The target is an EVE domain-containing protein from Sulfolobus acidocaldarius: MQEDFWEAVSSLNVFGHNKERATRYIKKGDLLIFYVNKYYAKRLGGMFVGIYRVSSDWYTDTTPLFPDEKLQNKVIHTYRINIEPLLAGKCPVRDILYELSFIEDKFQFSKFLRNVPGNLRRPVPVSDAKLIEECIKKSNEV

The starting design is a 64-residue minibinder: MRIKIIVKNMIKFTKKEIKEKMKELHEKYGVKVSDYDIDGAPPKTDDDYQDAIIAILDNIAFRQ

Here is the predicted structure of the unmutated complex.
């Protein structure tokens, strides 16, 4: 399921990537907002689920750690970075989609929710990040 | 400090499945995978195509 990676990240406080080039765009002190793709998700699909701060420099690791690596007994995400949780919750993208300026095409909104070099090079505006943070915070209110 | 959106896809398609999905998405929904640029350039690798397919499928699942 799509949320399996997010659940692993949240328990391990580690993010991983298979491409060295990603290490150029994410640095210690950066904020990471996690989104779970809705396709093949059960509970968290289409939601922003957490905000983390990058707490280390990048390192390499040869130990299978993430669900896909353990299933295949193979290191896939060789480049790793430690992260610290700032906020967790459930913000449906549907609730704030038309307010998020970094999502320039609302019809094809998932185009802007990918880990491609173009998206990683262009950071999310602070105003958009605040909207996502507020949405996640509301999900924690009973 | 920079703020980044992070997504991790847990689904892996074979090369054959990628071709089948690209055709289906174009024929059924009118969406071309080539429109999902990497950084101003169209997808080139199987990983590029899969990332685009998953994003399109997310959009479709969102509308339903």
């Amino acid at each position: 399921m799509q949320e399996d990676f997010w659940e692993a990240v949240s328990s391990l406080n580690v993010f991983g990537h298979n491409k060295e080039r990603a290490t150029r765009y994410i640095k210690k002190g950066d904020l990471l907002i996690f989104y779970v793709n809705k396709y093949y998700a059960k509970r968290l699909g289409g939601m922003f689920v957490g905000i983390y701060r990058v707490s280390s420099d990048w390192y390499t690791d040869t130990t299978p750690l993430f669900p896909d690596e353990k299933l295949q007994n193979k290191v896939i995400h060789t480049y790793r970075i430690n992260i610290e949780p700032l906020l967790a919750g459930k913000c449906p993208v549907r609730d704030i989609l038309y307010e998020l300026s970094f999502i320039e095409d609302k019809f094809q909104f998932s185009k802007f929710l990918r880990n491609v070099p173009g998206n990683l090079r262009r950071p999310v505006p602070v105003s958009d990040a605040k909207l996502i943070e507020e949405c996640i915070k509301k999900s924690n209110e009973v | 400090m920079r703020i980044k959106i992070i997504v991790k896809n847990m689904i892996k398609f074979t090369k054959k499945e990628i071709k089948e999905k690209m055709k289906e998405l174009h024929e059924k929904y009118g969406v071309k995978v080539s429109d999902y640029d990497i950084d101003g350039a169209p997808p080139k690798t199987d990983d590029d195509y899969q990332d685009a397919i998953i994003a399109i499928l997310d959009n479709i699942a969102f509308r339903q």

The binder's first strand pairs with the target strand running from Leu31 to Tyr35. Its second helix lies against target residues 37–39 and 107–114, and its loops reach toward Gln2, Tyr40 and Arg114. All structures and changes in binding here come from computation, not experiment.

What happens with Tyr36→Arg, in a binder loop? This variant is predicted to bind worse than the start. Tyrosine hydrogen-bonds to target Gln108 and rests against Gln108, Lys111 and Arg114, whereas arginine holds no lasting contact. It probably suffers both from lacking a flat ring and from bringing positive charge to a positive patch.

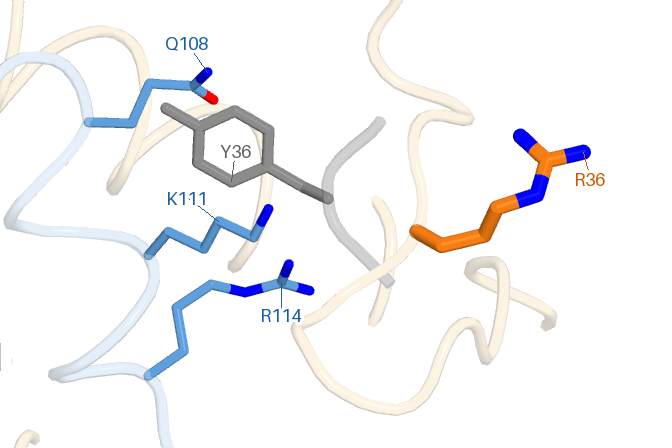
Tyr36→Arg near target Gln108, Lys111 and Arg114, with the old side chain in gray, the new one in orange and target residues in blue. In every panel, a dashed line is a polar contact in that particular model; the text counts only contacts that most of the models share.

And Tyr36→Phe at the same position? Predicted binding is about the same, so the start remains the best design so far. Phenylalanine gives up the hydrogen bond to target Gln108 but packs against Gln108, Ser110 and Lys111, and its backbone bonds to Arg114. The ring appears to matter more than the hydroxyl.

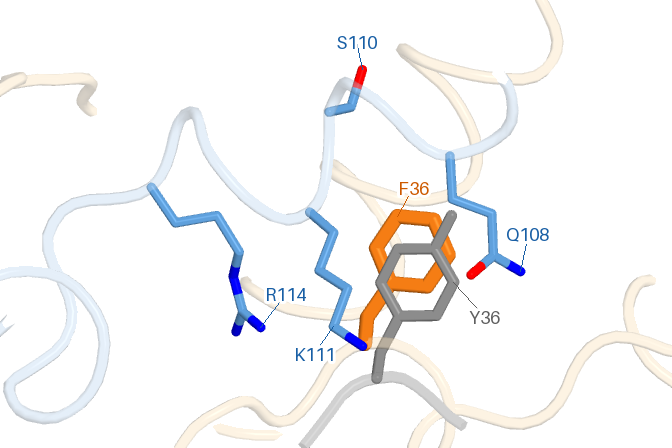
Tyr36→Phe with target Gln108, Ser110, Lys111 and Arg114.

How does Asp58→Tyr fare in the binder's second helix? The result is a large predicted loss. Aspartate hydrogen-bonds to target Tyr35, Ser110 and the backbone of Lys38, and fits against Asn37. With tyrosine, the complex cannot be modelled reliably, so its contacts are unknown. A bulky ring plausibly cannot replace a small carboxylate among so many polar partners.

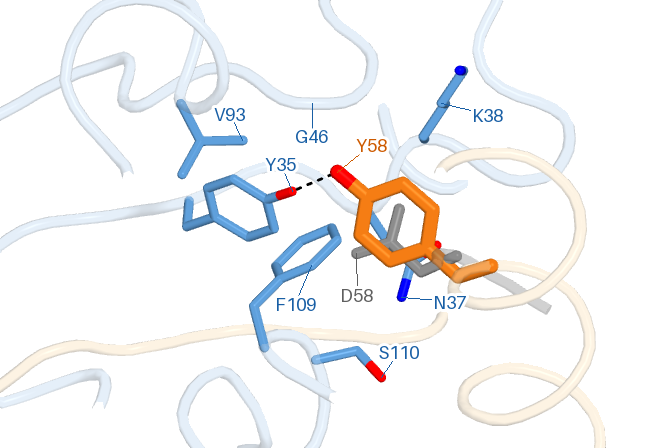
Asp58→Tyr among target residues including Tyr35, Asn37, Lys38 and Ser110.

What does Lys4→Met do in the binder's first strand? It is predicted to bind about as well, and lysine stays. Lysine's hydrogen bonds to the backbone of target Tyr25 and Leu120 disappear, while methionine lies against Ile26, Asp30 and Leu120. Both residues keep the backbone pairing with target Leu31 and Ile33, which may matter more here than the charged tip.

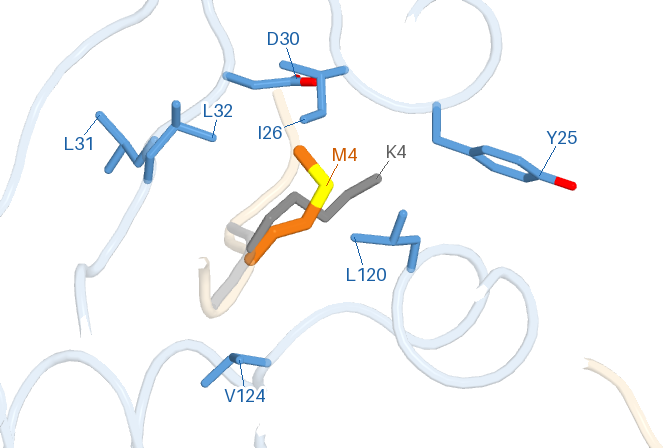
Lys4→Met with target residues including Tyr25, Ile26, Asp30 and Leu120.

What follows from Leu57→Lys, in the second helix? This variant is predicted to bind more tightly and becomes the best design so far. Both side chains pack against target Tyr39, lysine presumably through its hydrocarbon stem. Nearby, binder Ile54 gains packing against target Asn37, and binder Asn59 bonds to the backbone of target Phe109. The helix may sit better, though the contacts at position 57 do not themselves explain the result.

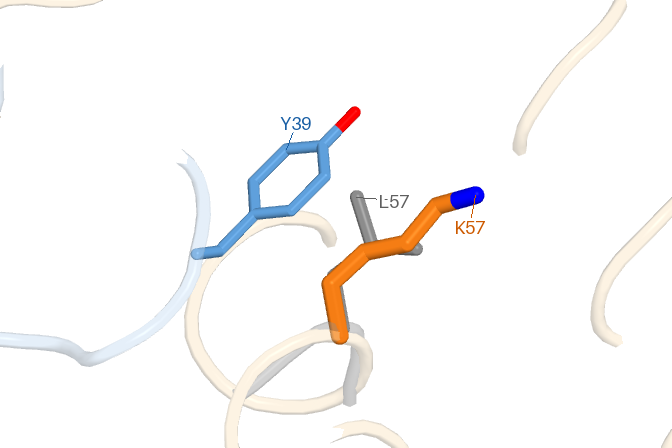
Leu57→Lys beside target Tyr39.

With Lys57 carried forward, what is the effect of Ile5→Val in the first strand? It is predicted to bind more weakly. Isoleucine reaches a hydrophobic cluster made of target Ile33, Phe102, Leu113 and Val124. Valine, one carbon smaller, keeps only Phe102, which suggests that it leaves the pocket underfilled.

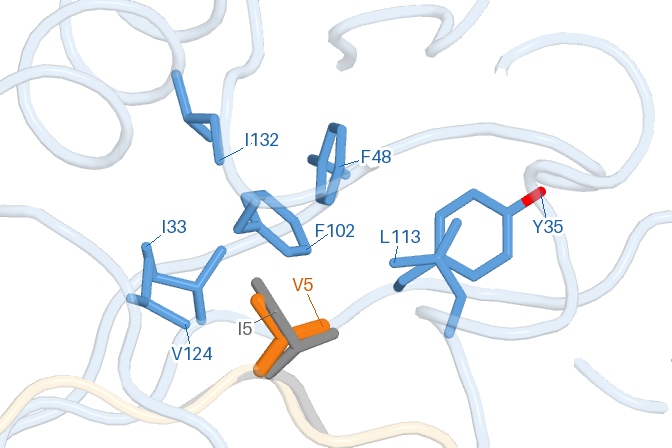
Ile5→Val among target residues including Ile33, Phe102, Leu113 and Val124.

What about Val7→Trp, in the loop just after that strand? The variant is predicted to bind worse. Tryptophan retains valine's packing on target Tyr35 and Leu113 and its backbone bond to Asn115, and adds contact with Asn37 and Arg114. However, binder Tyr36 loses its bond to target Gln108, and binder Ile38 loses its hold on target Val116 and Gly118. The large ring may gain its contacts by displacing that other loop.

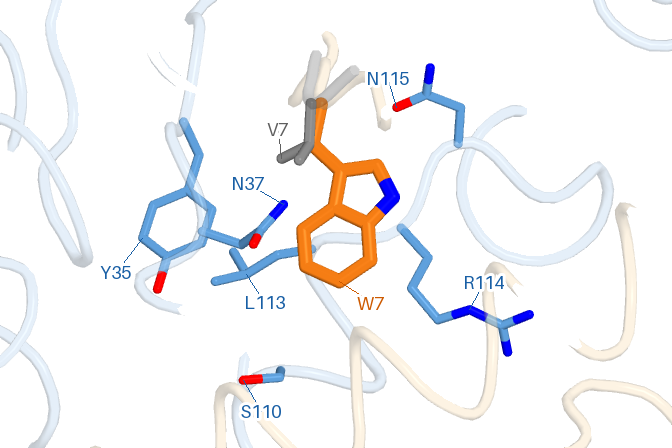
Val7→Trp with target residues including Tyr35, Asn37, Leu113 and Arg114.

How does Tyr36→Glu compare with the best design so far? It is predicted to bind far worse. In place of tyrosine's contacts with target Gln108, Lys111 and Arg114, glutamate only grazes Arg114, and binder Asp35 loses its backbone bond to Lys111. A charge opposite to the patch is apparently not enough: of the residues tried here, only the aromatic ones stay seated.

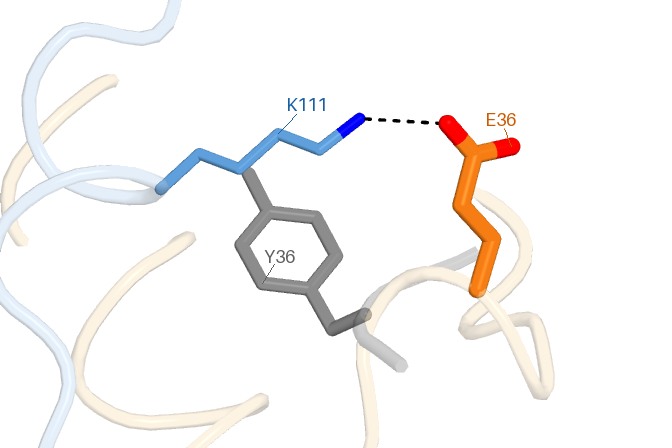
Tyr36→Glu near target Lys111, with the old binder laid onto the new pose.

What comes of Arg63→Phe, near the end of the second helix? This edit brings a predicted loss. Arginine packs against target Phe107 and hydrogen-bonds to its backbone. Phenylalanine touches both Phe107 and Phe109, but its ring cannot supply that bond, and binder Tyr36 also loses contact with target Gln108. The added aromatic packing does not seem to compensate.

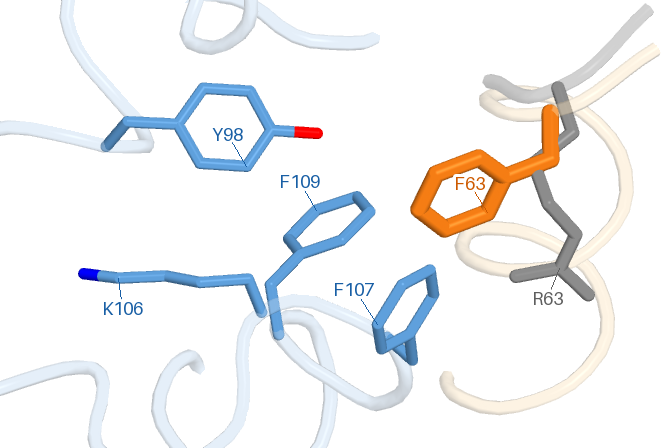
Arg63→Phe with target Tyr98, Lys106, Phe107 and Phe109.

Does Met10→Phe, in the loop after the first strand, change anything? It is predicted to bind more weakly. Methionine lies against target Phe5, Pro67 and Asp68. Phenylalanine keeps the backbone bond to target Gln2 but packs only on Asp68. A flexible chain probably follows this surface better than a rigid ring.

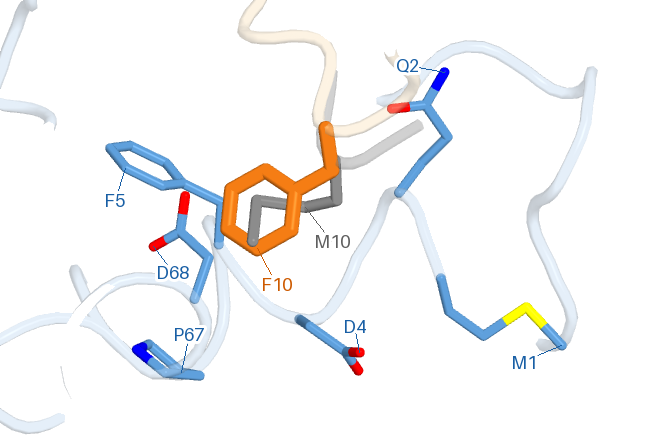
Met10→Phe with target residues including Gln2, Phe5, Pro67 and Asp68.

Back in the second helix, what does Arg63→Glu do? This variant is predicted to bind worse. Arginine's packing and hydrogen bond with target Phe107 both vanish, and glutamate finds no stable partner. Binder Asp58 also loses its bond to target Ser110. Neither replacement at position 63 can donate a side-chain hydrogen bond, which may be why both fall short.

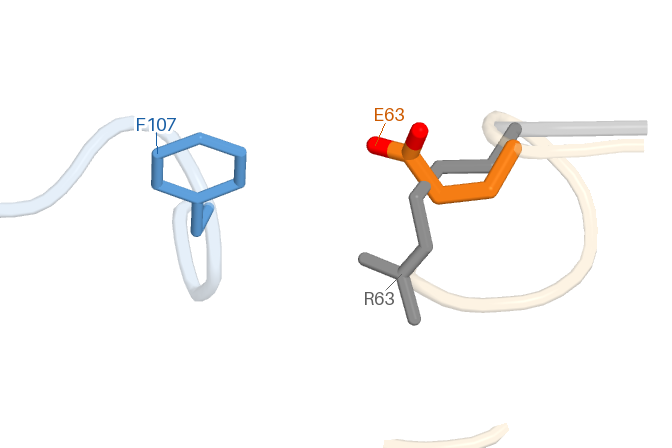
Arg63→Glu beside target Phe107.

What happens one residue earlier, with Phe62→Ile? The outcome is a predicted loss. Phenylalanine sits against target Val93, Arg94, Leu97 and Phe109. Isoleucine keeps most of this, including the backbone bond to Arg94, and touches Lys38, but it no longer reaches Leu97. This largely hydrophobic pocket seems to need the ring's length and breadth.

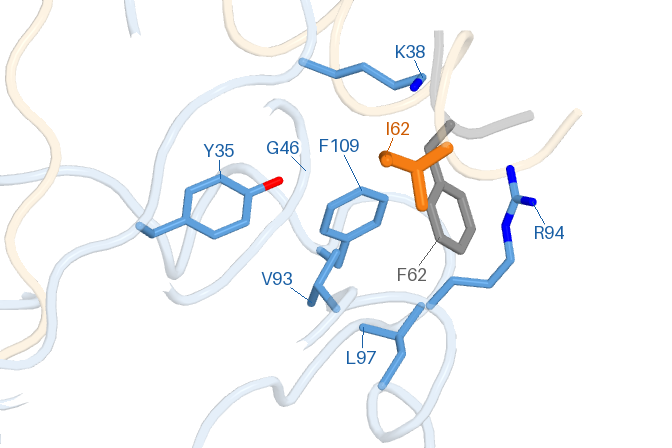
Phe62→Ile among target residues including Lys38, Val93, Arg94, Leu97 and Phe109.

How does the adjacent edit Ala61→Arg turn out? It is predicted to bind much more weakly. Alanine simply rests against target Lys38. Arginine adds a backbone bond to Lys38 and packing on Tyr39, yet binder Ile5 loses target Leu113 and binder Ile11 loses target Tyr39. A long, positive side chain beside a lysine may push the binder out of position, despite the extra local contact.

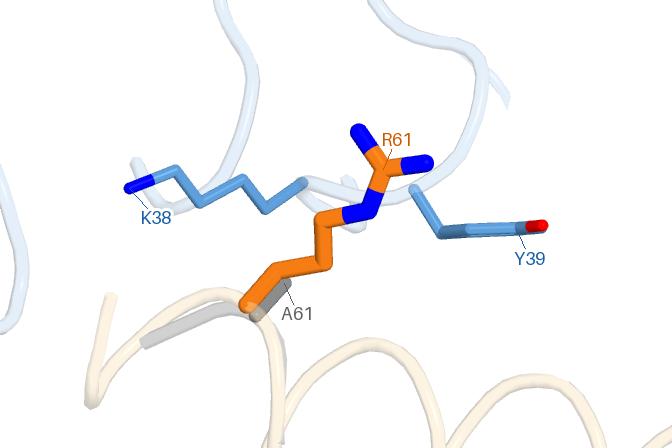
Ala61→Arg with target Lys38 and Tyr39.

What does Val7→Asp do in the loop after the first strand? This variant is predicted to bind better and becomes the best design so far. Aspartate gives up valine's packing on target Leu113 and keeps the backbone bond to Asn115. It adds a hydrogen bond to target Asn37 and a salt bridge with Arg114, while binder Ile5 gains contact with target Phe48. Tryptophan reaches Asn37 and Arg114 too, so the advantage probably lies in meeting them with a compact, negatively charged group.

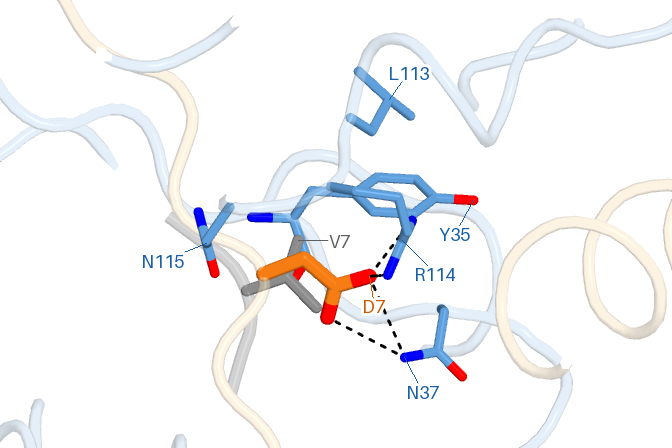
Val7→Asp with target Tyr35, Asn37, Leu113, Arg114 and Asn115.

With Lys57 and Asp7 in place, what is the effect of Ile11→Val in the same loop? It gives a predicted gain and is carried forward. Isoleucine touches target Gln2 and Tyr40, valine only Tyr40, and binder Lys8 now packs against target His17. The smaller side chain may let the loop settle differently, but the contacts offer no clear explanation.

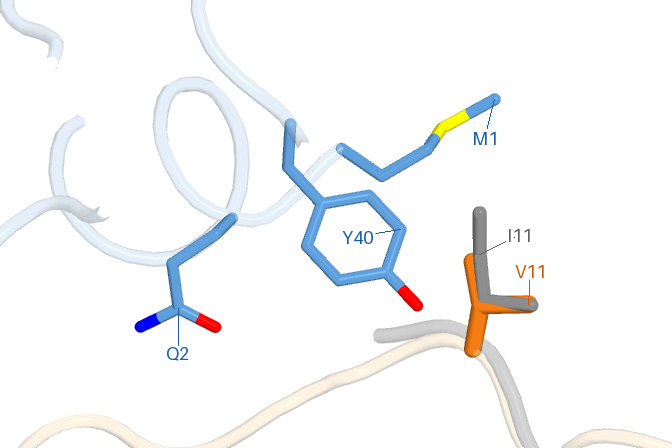
Ile11→Val with target Met1, Gln2 and Tyr40.

What about Arg2→Lys, at the beginning of the first strand? Predicted binding is essentially unchanged, and arginine stays. Both residues make backbone hydrogen bonds with target Asp30 and Leu31 and pack against Pro123. These contacts do not appear to require arginine's guanidinium group.

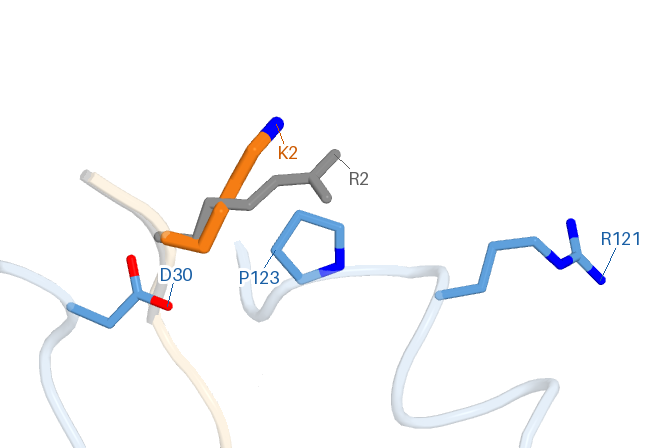
Arg2→Lys with target Asp30, Arg121 and Pro123.

The best design overall carries Leu57→Lys, Val7→Asp and Ile11→Val. It is predicted to bind far better than the start, and its interface is modelled with confidence.

Its sequence is: MRIKIIDKNMVKFTKKEIKEKMKELHEKYGVKVSDYDIDGAPPKTDDDYQDAIIAIKDNIAFRQ

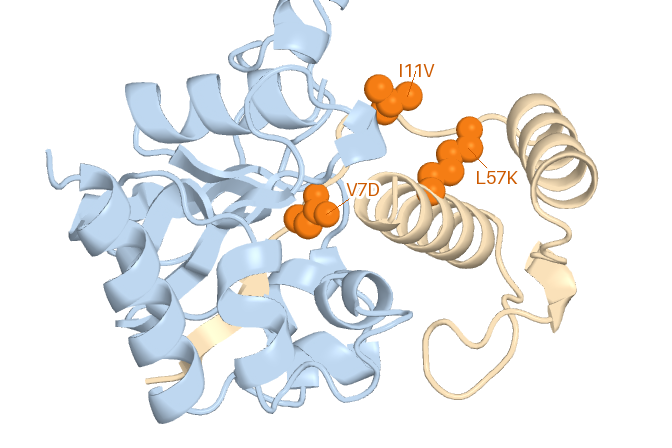
The whole final complex, with the target in pale blue, the binder in pale orange and the side chains that differ from the start as orange spheres.

For this target, the predictions favor a binder strand that pairs with target Leu31, Ile33 and Tyr35, with isoleucine rather than valine at binder position 5 to fill the hydrophobic pocket. Binder positions 2 and 4, which pair through their backbones, tolerate the replacements tried. In the following loop, the predictions favor aspartate at 7, facing target Asn37 and Arg114, flexible methionine at 10 and valine at 11. Binder position 36 does best with an aromatic ring against target Gln108 and Lys111.

Along the binder's second helix, the favored residues are lysine at 57 beside target Tyr39, aspartate at 58 between target Tyr35 and Ser110, and small alanine at 61 against target Lys38. Phenylalanine at 62 fills the pocket lined by target Leu97 and Phe109, and arginine at 63 bonds to the backbone of target Phe107. The predictions argue against bulky replacements at binder positions 7, 58 and 61, a ring at 10, either charge at 36, smaller side chains at 5 and 62, and giving up the hydrogen-bond donor at 63.